Designing an antibody Fv against an SCP2 domain-containing protein

The starting design was an antibody Fv, with a heavy chain (HC) and a light chain (LC), set against an SCP2 domain-containing protein from Bacillales. All structures and binding effects described here were computed, not measured.

Target: MSEQVTNASLAEIKQYIEKELNENPAPIADVNVVYQFDLTGDEEDSFQLQLNGGQAKVVPTSETTADCTLVMSADSFRKFLTGKLSGTVAFMTGKLKIKGELAKAMKLEQILKQYNING

Starting design: VH: EVQLVESGGGLVQPGGSLRLSCAASGFTFSKYFMNWVRQAPGKGLEWVGEIQAKDTGGTTHYAESVKGRFTISRDDSKNSLYLQMNSLKTEDTAVYYCARLGGYIIDDGGDDGYNMPWGQGTTVTVSS VL: DIVMTQTPLSLSVTPGQPASISCKSSQSLDPDNDYFSFNWVLQKPGQSPQRLIYEISNRASGVPDRFSGSGSGTDFTLKISRVEAEDVGVYYCMQIGIGTTFGQGTKLEIK

Structure prediction before any mutation:
């Protein structure tokens, strides 16, 4: 799974995240948070992971105000998804910038650890 | 304007205890990790420890030279950082600074985290 | 534990001349590692420390462009293209990541 994310396009990663979270909804059952990812660098992108009552949607950023925005490079994003980048260390070093509450970013990290995304 | 003001320094005998305080203003204190750094007379800077934001569990980490003797705490309702120092040694004689060394929060009117605000320091002297 | 070693520990420079300070880390601080951040800090006489350079080569706000940082892996350098009287003080390299570590400091004086 981590090899799949590491080498995949952003479009493939978005589909994979949505599929995995919806197929195994227990970790997100009580989570109602709109996450936004603003990816920087060679793979610039902006999209939202919307979690609502055990359902996950990945949509382009345009319509919904996010509860937490994570700003990072696409490379850091892949590492974050696969557990190869500690959210706390990335925050301290500036590789992860947050708009909103840091607790929501840490919660997302904990949620992702419960899926095969981390291997 | 961001300000950090340390207090509580003084003269203490070896084996004694002392509690330092740091009052923060001008930024959303509760969102940041905070640090203690010290500087012995005529010496370089030495990191003492950190405490994380409540949002990440308020976890503390310490330099090996102070582990087991010093305890860092915070009170976000008072925008205050504390250092409890027990079993003090002459080697602990230093100016103690509270500092924000890293962490990047994007706020509408807040600090973007690139600055490294640092207090004026408070002096601890451990001597017989 | 990461150890940061600075050379030289003392530097005496004629105004207008360049200066260079080296910092070596005991472990790689490669920017692609994503576990560490490398910084340069200046403590002027009678003042609290201030950040000069963050993430190896980025100047902090208000830092003159005569200061530049470079490096990778375990070897990092701070250069001052033309030293001025206001540049006197003690320069520290600093890593942030798994705890925080300072180098021993380099005292810069005007000759």
């Amino acid at each position: 799974m981590s090899e799949q994310v590491t080498n995949a396009s952003l479009a493939e990663i978005k589909q994979y995240i949505e599929k995995e979270l919806n197929e195994n909804p227990a970790p997100i059952a009580d989570v109602n948070v709109v996450y936004q990812f603003d990816l920087t660098g060679d793979e610039e992108d902006s999209f939202q992971l919307q979690l609502n009552g055990g359902q996950a949607k990945v949509v382009p950023t345009s319509e919904t105000t996010a509860d937490c925005t994570l700003v990072m490079s696409a490379d850091s994003f892949r590492k974050f998804l696969t557990g190869k980048l500690s959210g706390t260390v990335a925050f301290m070093t500036g590789k992860l910038k947050i708009k909103g509450e840091l607790a929501k970013a840490m919660k997302l990290e904990q949620i992702l650890k419960q899926y095969n995304i981390n291997g | 304007e961001v300000q950090l003001v340390e207090s509580g320094g003084g003269l203490v005998q070896p084996g004694g205890s002392l509690r330092l305080s740091c009052a923060a203003s001008g930024f959303t204190f509760s969102k940041y990790f905070m640090n203690w750094v010290r500087q012995a007379p005529g010496k370089g800077l030495e990191w003492v420890g950190e405490i994380q934001a409540k949002d990440t569990g308020g976890t503390t980490h310490y330099a090996e030279s102070v582990k087991g003797r010093f305890t860092i705490s915070r009170d976000d309702s008072k925008n205050s950082l504390y250092l409890q120092m027990n079993s003090l040694k002459t080697e602990d004689t230093a100016v103690y600074y509270c500092a924000r060394l890293g962490g990047y929060i994007i706020d509408d009117g807040g600090d973007d985290g690139y600055n490294m605000p640092w207090g004026q320091g408070t002096t601890v002297t451990v001597s017989s | 534990d990461i150890v940061m070693t600075q050379t030289p520990l003392s530097l005496s420079v004629t105004p207008g001349q360049p200066a260079s300070i080296s910092c070596k880390s005991s472990q790689s601080l490669d920017p692609d590692n994503d576990y560490f951040s490398f910084n340069w800090v200046l403590q002027k006489p009678g003042q609290s420390p201030q950040r000069l350079i963050y993430e190896i080569s980025n100047r902090a706000s208000g830092v003159p462009d005569r200061f530049s940082g470079s490096g990778s892996g375990t070897d990092f350098t701070l250069k001052i293209s033309r030293v001025e009287a206001e540049d006197v003080g003690v320069y520290y390299c600093m890593q942030i990541g798994i705890g925080t570590t300072f180098g021993q400091g380099t005292k810069l004086e005007i000759k």

Numbering is sequential along each chain, not by an antibody scheme. Residues without an HC or LC label belong to the target.

In the starting model, CDR-H3 lay along a target strand. HC Tyr104 and HC Ile106 formed backbone hydrogen bonds with Ile98, while HC Ile105 rested against Phe91 and Ile98. On the helices, HC Phe33 covered Thr88, Phe91 and Met92, and HC Thr56 met Leu102 and Met106. LC Ile96 also touched Met92, and LC Asp34 formed a salt bridge with Lys79.

1. Bearing HC Y114G, the binder was predicted to bind with essentially unchanged strength. The tyrosine had only grazed Lys97 and glycine made no lasting contact, so the ring probably contributed little. The starting sequence remained the working design.

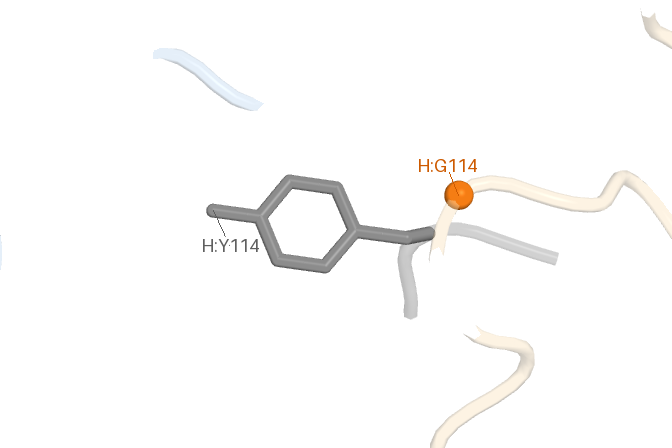
HC Y114G, with the old binder overlaid on the new pose and no target residue near enough to draw; close-ups show old side chains gray, new ones orange and target residues blue. The close-ups each come from a single predicted structure, whose polar contacts are dashed; only those that persist from model to model count as bonds in the text.

2. The HC G103A/Y104W/I105T variant looked, in the model, neither better nor worse than the working design. HC Trp104 spread over Thr93, Gly94 and Lys97, its backbone bonding to Phe91 instead of Ile98, and HC residue 105 also lost Ile98. Gains may have offset losses, and nothing was kept.

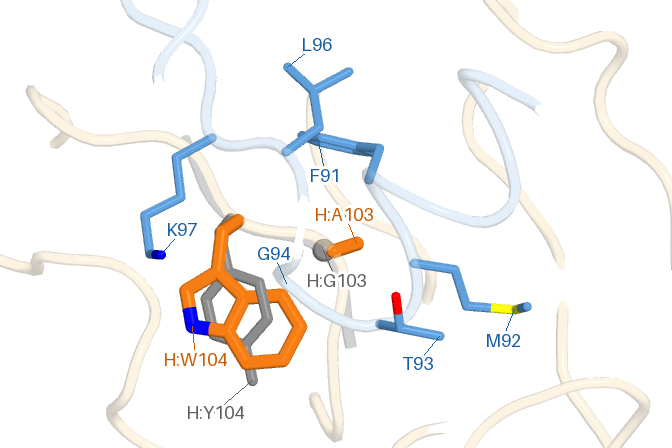
HC Y104W/G103A beside target Phe91, Met92, Thr93, Gly94 and Lys97.

3. The complex with HC G102W and LC F36T was predicted to be far looser. The tryptophan pressed against Met92, but hydrogen bonds from HC Gly103 to Met92 and from LC residue 36 to Lys95 disappeared. Bulk replacing glycine may have distorted CDR-H3, though neither mutation was tested alone.

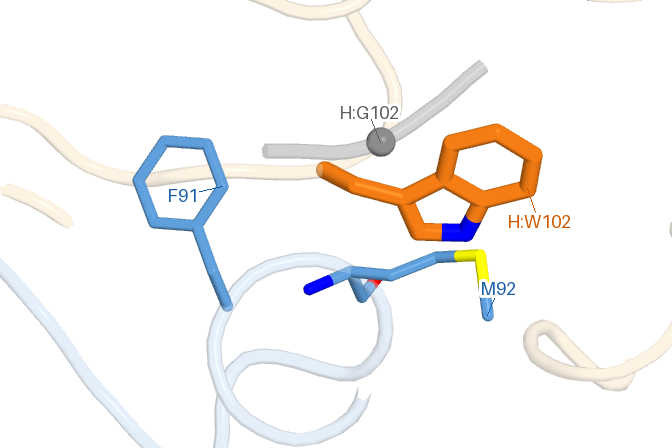
HC G102W beside target Phe91 and Met92.

4. The model suggested that HC Q52I/D55I/I106N left affinity far lower. Previously, HC Gln52 had skimmed Thr88, HC Asp55 had met Leu102 and Ala103, and HC Ile106 had nestled among Val71, Lys97, Ile98 and Lys99. The variant could not be placed reliably, so its contacts are unknown. Polar asparagine may suit the isoleucine's site poorly.

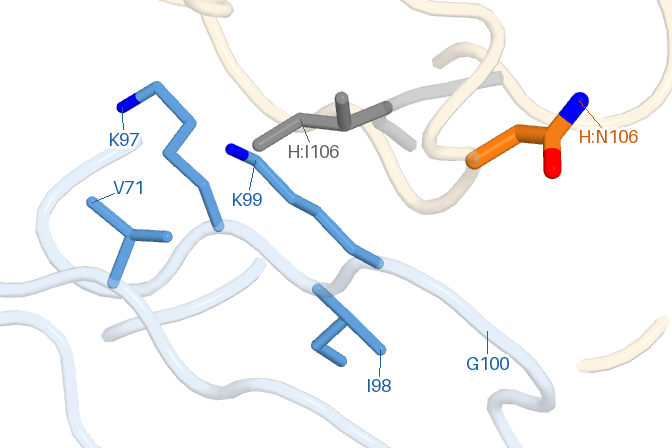
HC I106N with target Val71, Lys97, Ile98 and Lys99.

5. The variant combining HC K31Y with LC S37H/I96Q showed a computed loss in affinity. HC Tyr31 made only glancing contacts and LC His37 retained Thr93, but LC Gln96 largely let go of Met92. Losing that hydrophobic contact may have mattered, despite a new salt bridge from HC Asp107 to Lys99.

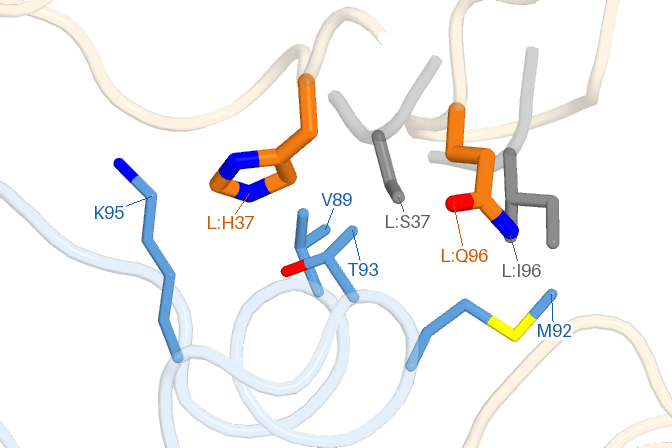
LC S37H/I96Q near target Val89, Met92, Thr93 and Lys95.

6. Introduced together, HC G103H and LC E55N were neutral for predicted binding. They added hydrogen bonds to the backbones of Gly94 and Thr93, respectively, while HC Tyr104 exchanged Lys97 and Ile98 for Phe91 and Met92. This apparently even trade was not kept.

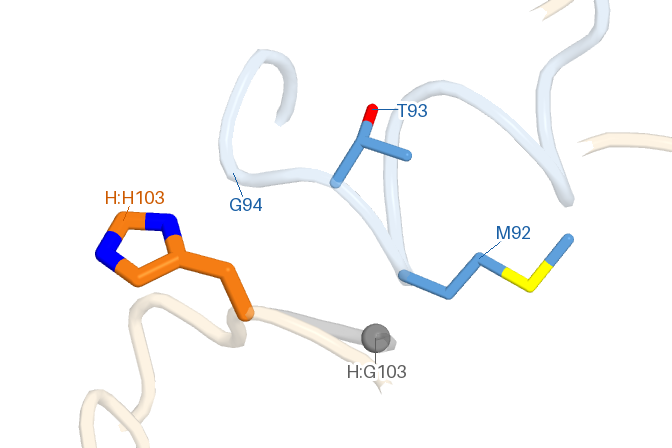
HC G103H near target Met92, Thr93 and Gly94, with the old binder overlaid on the new pose.

7. Bearing LC Y35D/F36T, the binder was predicted to bind more strongly and became the working design. LC Asp35 gave up most of the tyrosine's contact with Val89, LC Thr36 preserved the backbone bond to Lys95, and HC Thr56 gained Thr88. These contacts do not clearly explain the gain, although smaller, polar residues may suit this lysine-rich edge. The result also made HC G102W the likelier culprit in variant 3.

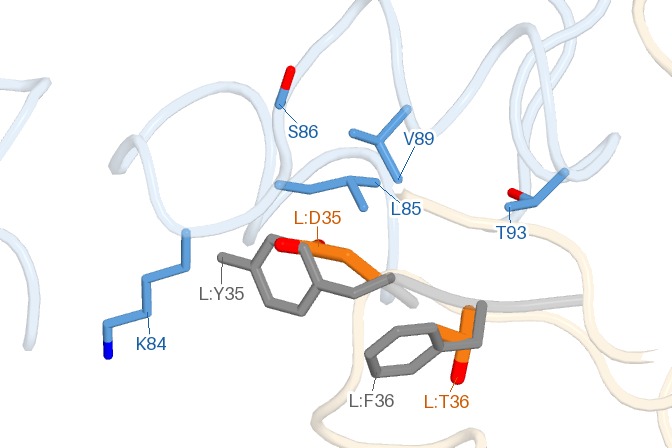
LC Y35D/F36T near target Lys84, Leu85, Val89 and Thr93.

8. The HC K31L/Y104L variant looked like a worse binder than the working design in the model. HC Leu104 preserved the contacts with Lys97 and Ile98, and HC residue 31 stayed peripheral. Elsewhere, HC Thr56 lost Thr88 and HC Gly103 lost its bond to Met92, but the mutated sites offered no clear explanation.

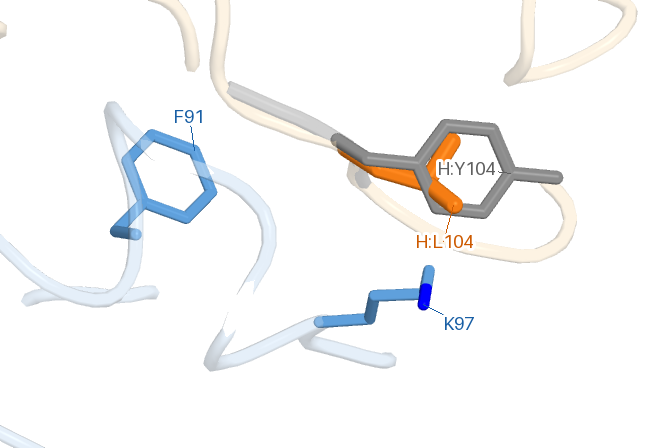
HC Y104L beside target Phe91 and Lys97.

9. The complex with HC G103D/I106T/D107R was expected to be far looser, and no dependable structure emerged. In the working design, HC Gly103 bonded to the Phe91 and Met92 backbones, HC Ile106 gripped the strand, and HC Asp107 paired with Lys99. Arginine might repel that lysine, and threonine offers less hydrophobic surface, but the effects could not be separated.

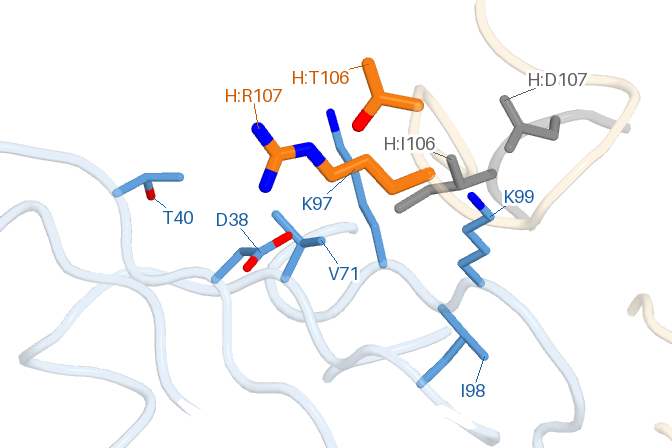
HC I106T/D107R, overlaid on the earlier design's pose, near target Val71, Lys97, Ile98 and Lys99.

10. The model suggested that HC T56V left affinity higher than before, and it was carried forward. Valine kept Leu102 and Met106 and traded Thr88 for Ala103, while HC Phe33 gained Leu102. Replacing a hydroxyl with a methyl at nearly constant size probably suited this nonpolar patch. The bond from HC Gly103 to Met92 vanished, so it appeared dispensable.

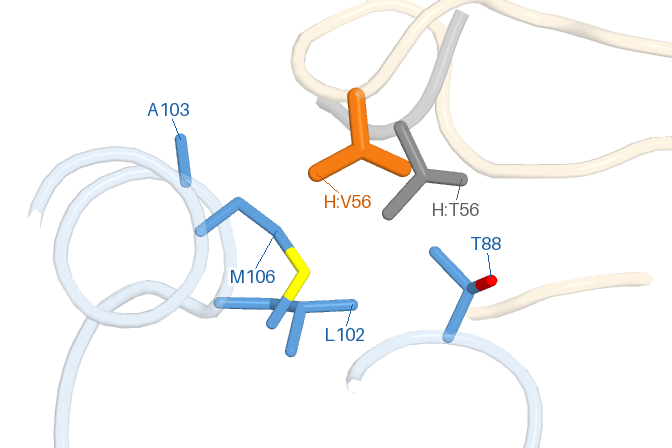
HC T56V among target Thr88, Leu102, Ala103 and Met106.

11. Variant HC V56L/D107N gave a large computed loss in affinity. Leucine retained Leu102 but left Ala103 and Met106 for Phe91 and a backbone bond to Thr88. HC Asn107 could not maintain the Lys99 salt bridge, and HC Ile105 lost Ile98. Extra bulk, lost charge or both could have been responsible.

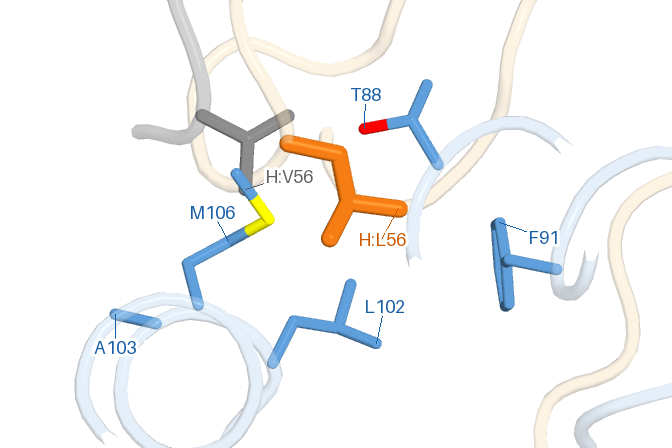
HC V56L among target Thr88, Phe91, Leu102, Ala103 and Met106.

12. Introduced alone, HC K31Y was a setback for predicted binding. Lysine had brushed Phe91 and Gly100, whereas tyrosine leaned on Glu101. HC Val56 lost Ala103, and LC Asp32 lost its backbone bond to Lys79. A flexible, positive side chain may fit better near Glu101, consistent with variants 5 and 8.

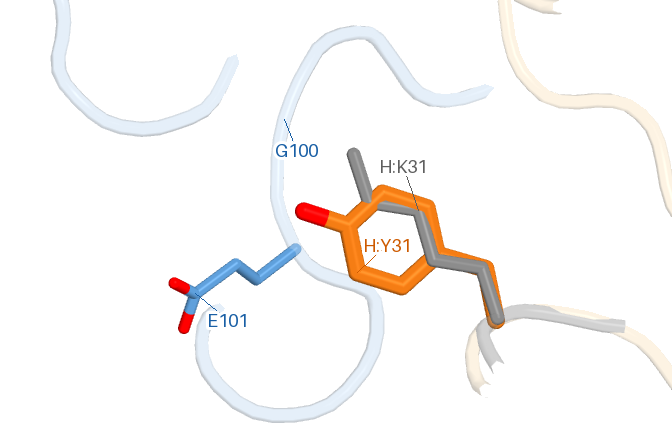
HC K31Y beside target Gly100 and Glu101.

13. Bearing LC D34W/E55H/I96Y, the binder was predicted to bind far less strongly. LC Trp34 still lay against Lys79 and Leu85 but forfeited the salt bridge. LC His55 engaged Thr93 and Lys95, and LC Tyr96 touched Thr93 as well as Met92. The added contact may not have repaid the removal of negative charges near target lysines.

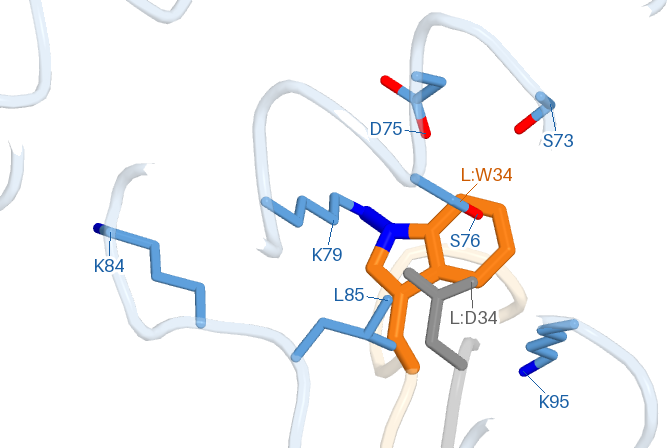
LC D34W near target Asp75, Ser76, Lys79 and Leu85.

14. The variant with HC Y104N and LC D32S/G99P looked like a better binder in the model and was adopted. HC Asn104 retained Lys97 and the backbone bond to Ile98. LC Ser32 kept its backbone bond to Lys79 while removing a negative charge near Asp75, plausibly easing repulsion. LC residue 99 still made no stable contact, but LC Ile98 gained Met92, LC Glu55 gained Lys95, and LC Asp34 bonded to Thr93. No single mutation can take the credit.

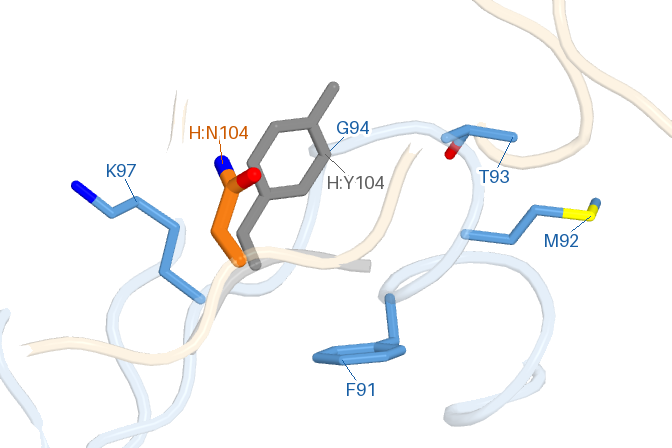
HC Y104N near target Phe91, Gly94 and Lys97.

Variant 14 was the best design overall, with predicted binding far better than at the start. It carried HC T56V/Y104N and LC D32S/Y35D/F36T/G99P.

Final design: VH: EVQLVESGGGLVQPGGSLRLSCAASGFTFSKYFMNWVRQAPGKGLEWVGEIQAKDVGGTTHYAESVKGRFTISRDDSKNSLYLQMNSLKTEDTAVYYCARLGGNIIDDGGDDGYNMPWGQGTTVTVSS VL: DIVMTQTPLSLSVTPGQPASISCKSSQSLDPSNDDTSFNWVLQKPGQSPQRLIYEISNRASGVPDRFSGSGSGTDFTLKISRVEAEDVGVYYCMQIGIPTTFGQGTKLEIK

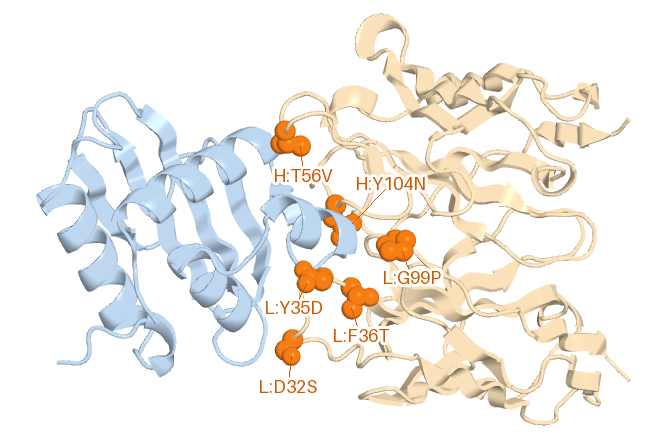
The final complex, with the target pale blue, the binder pale orange and side chains that differ from the start as orange spheres.

For this target, the predictions favor a hydrophobic center: HC Phe33 and HC Ile105 on Phe91, LC Ile96 on Met92, HC Ile106 along the Ile98 strand, and a compact valine at HC 56 against Leu102, Ala103 and Met106. HC 104 can bond to the strand through its backbone and needs no aromatic ring.

Around that center, they favor acids facing lysines, with HC Asp107 at Lys99, LC Asp34 at Lys79 and LC Glu55 at Lys95. They also favor small polar residues in CDR-L1, including a neutral one near Asp75, and keeping HC Lys31, which bonded to the Gly100 backbone in the final model. On evidence from combined mutations only, they discourage removing those paired acids, putting polar residues at HC 106, or adding bulk at HC 56 or HC 102.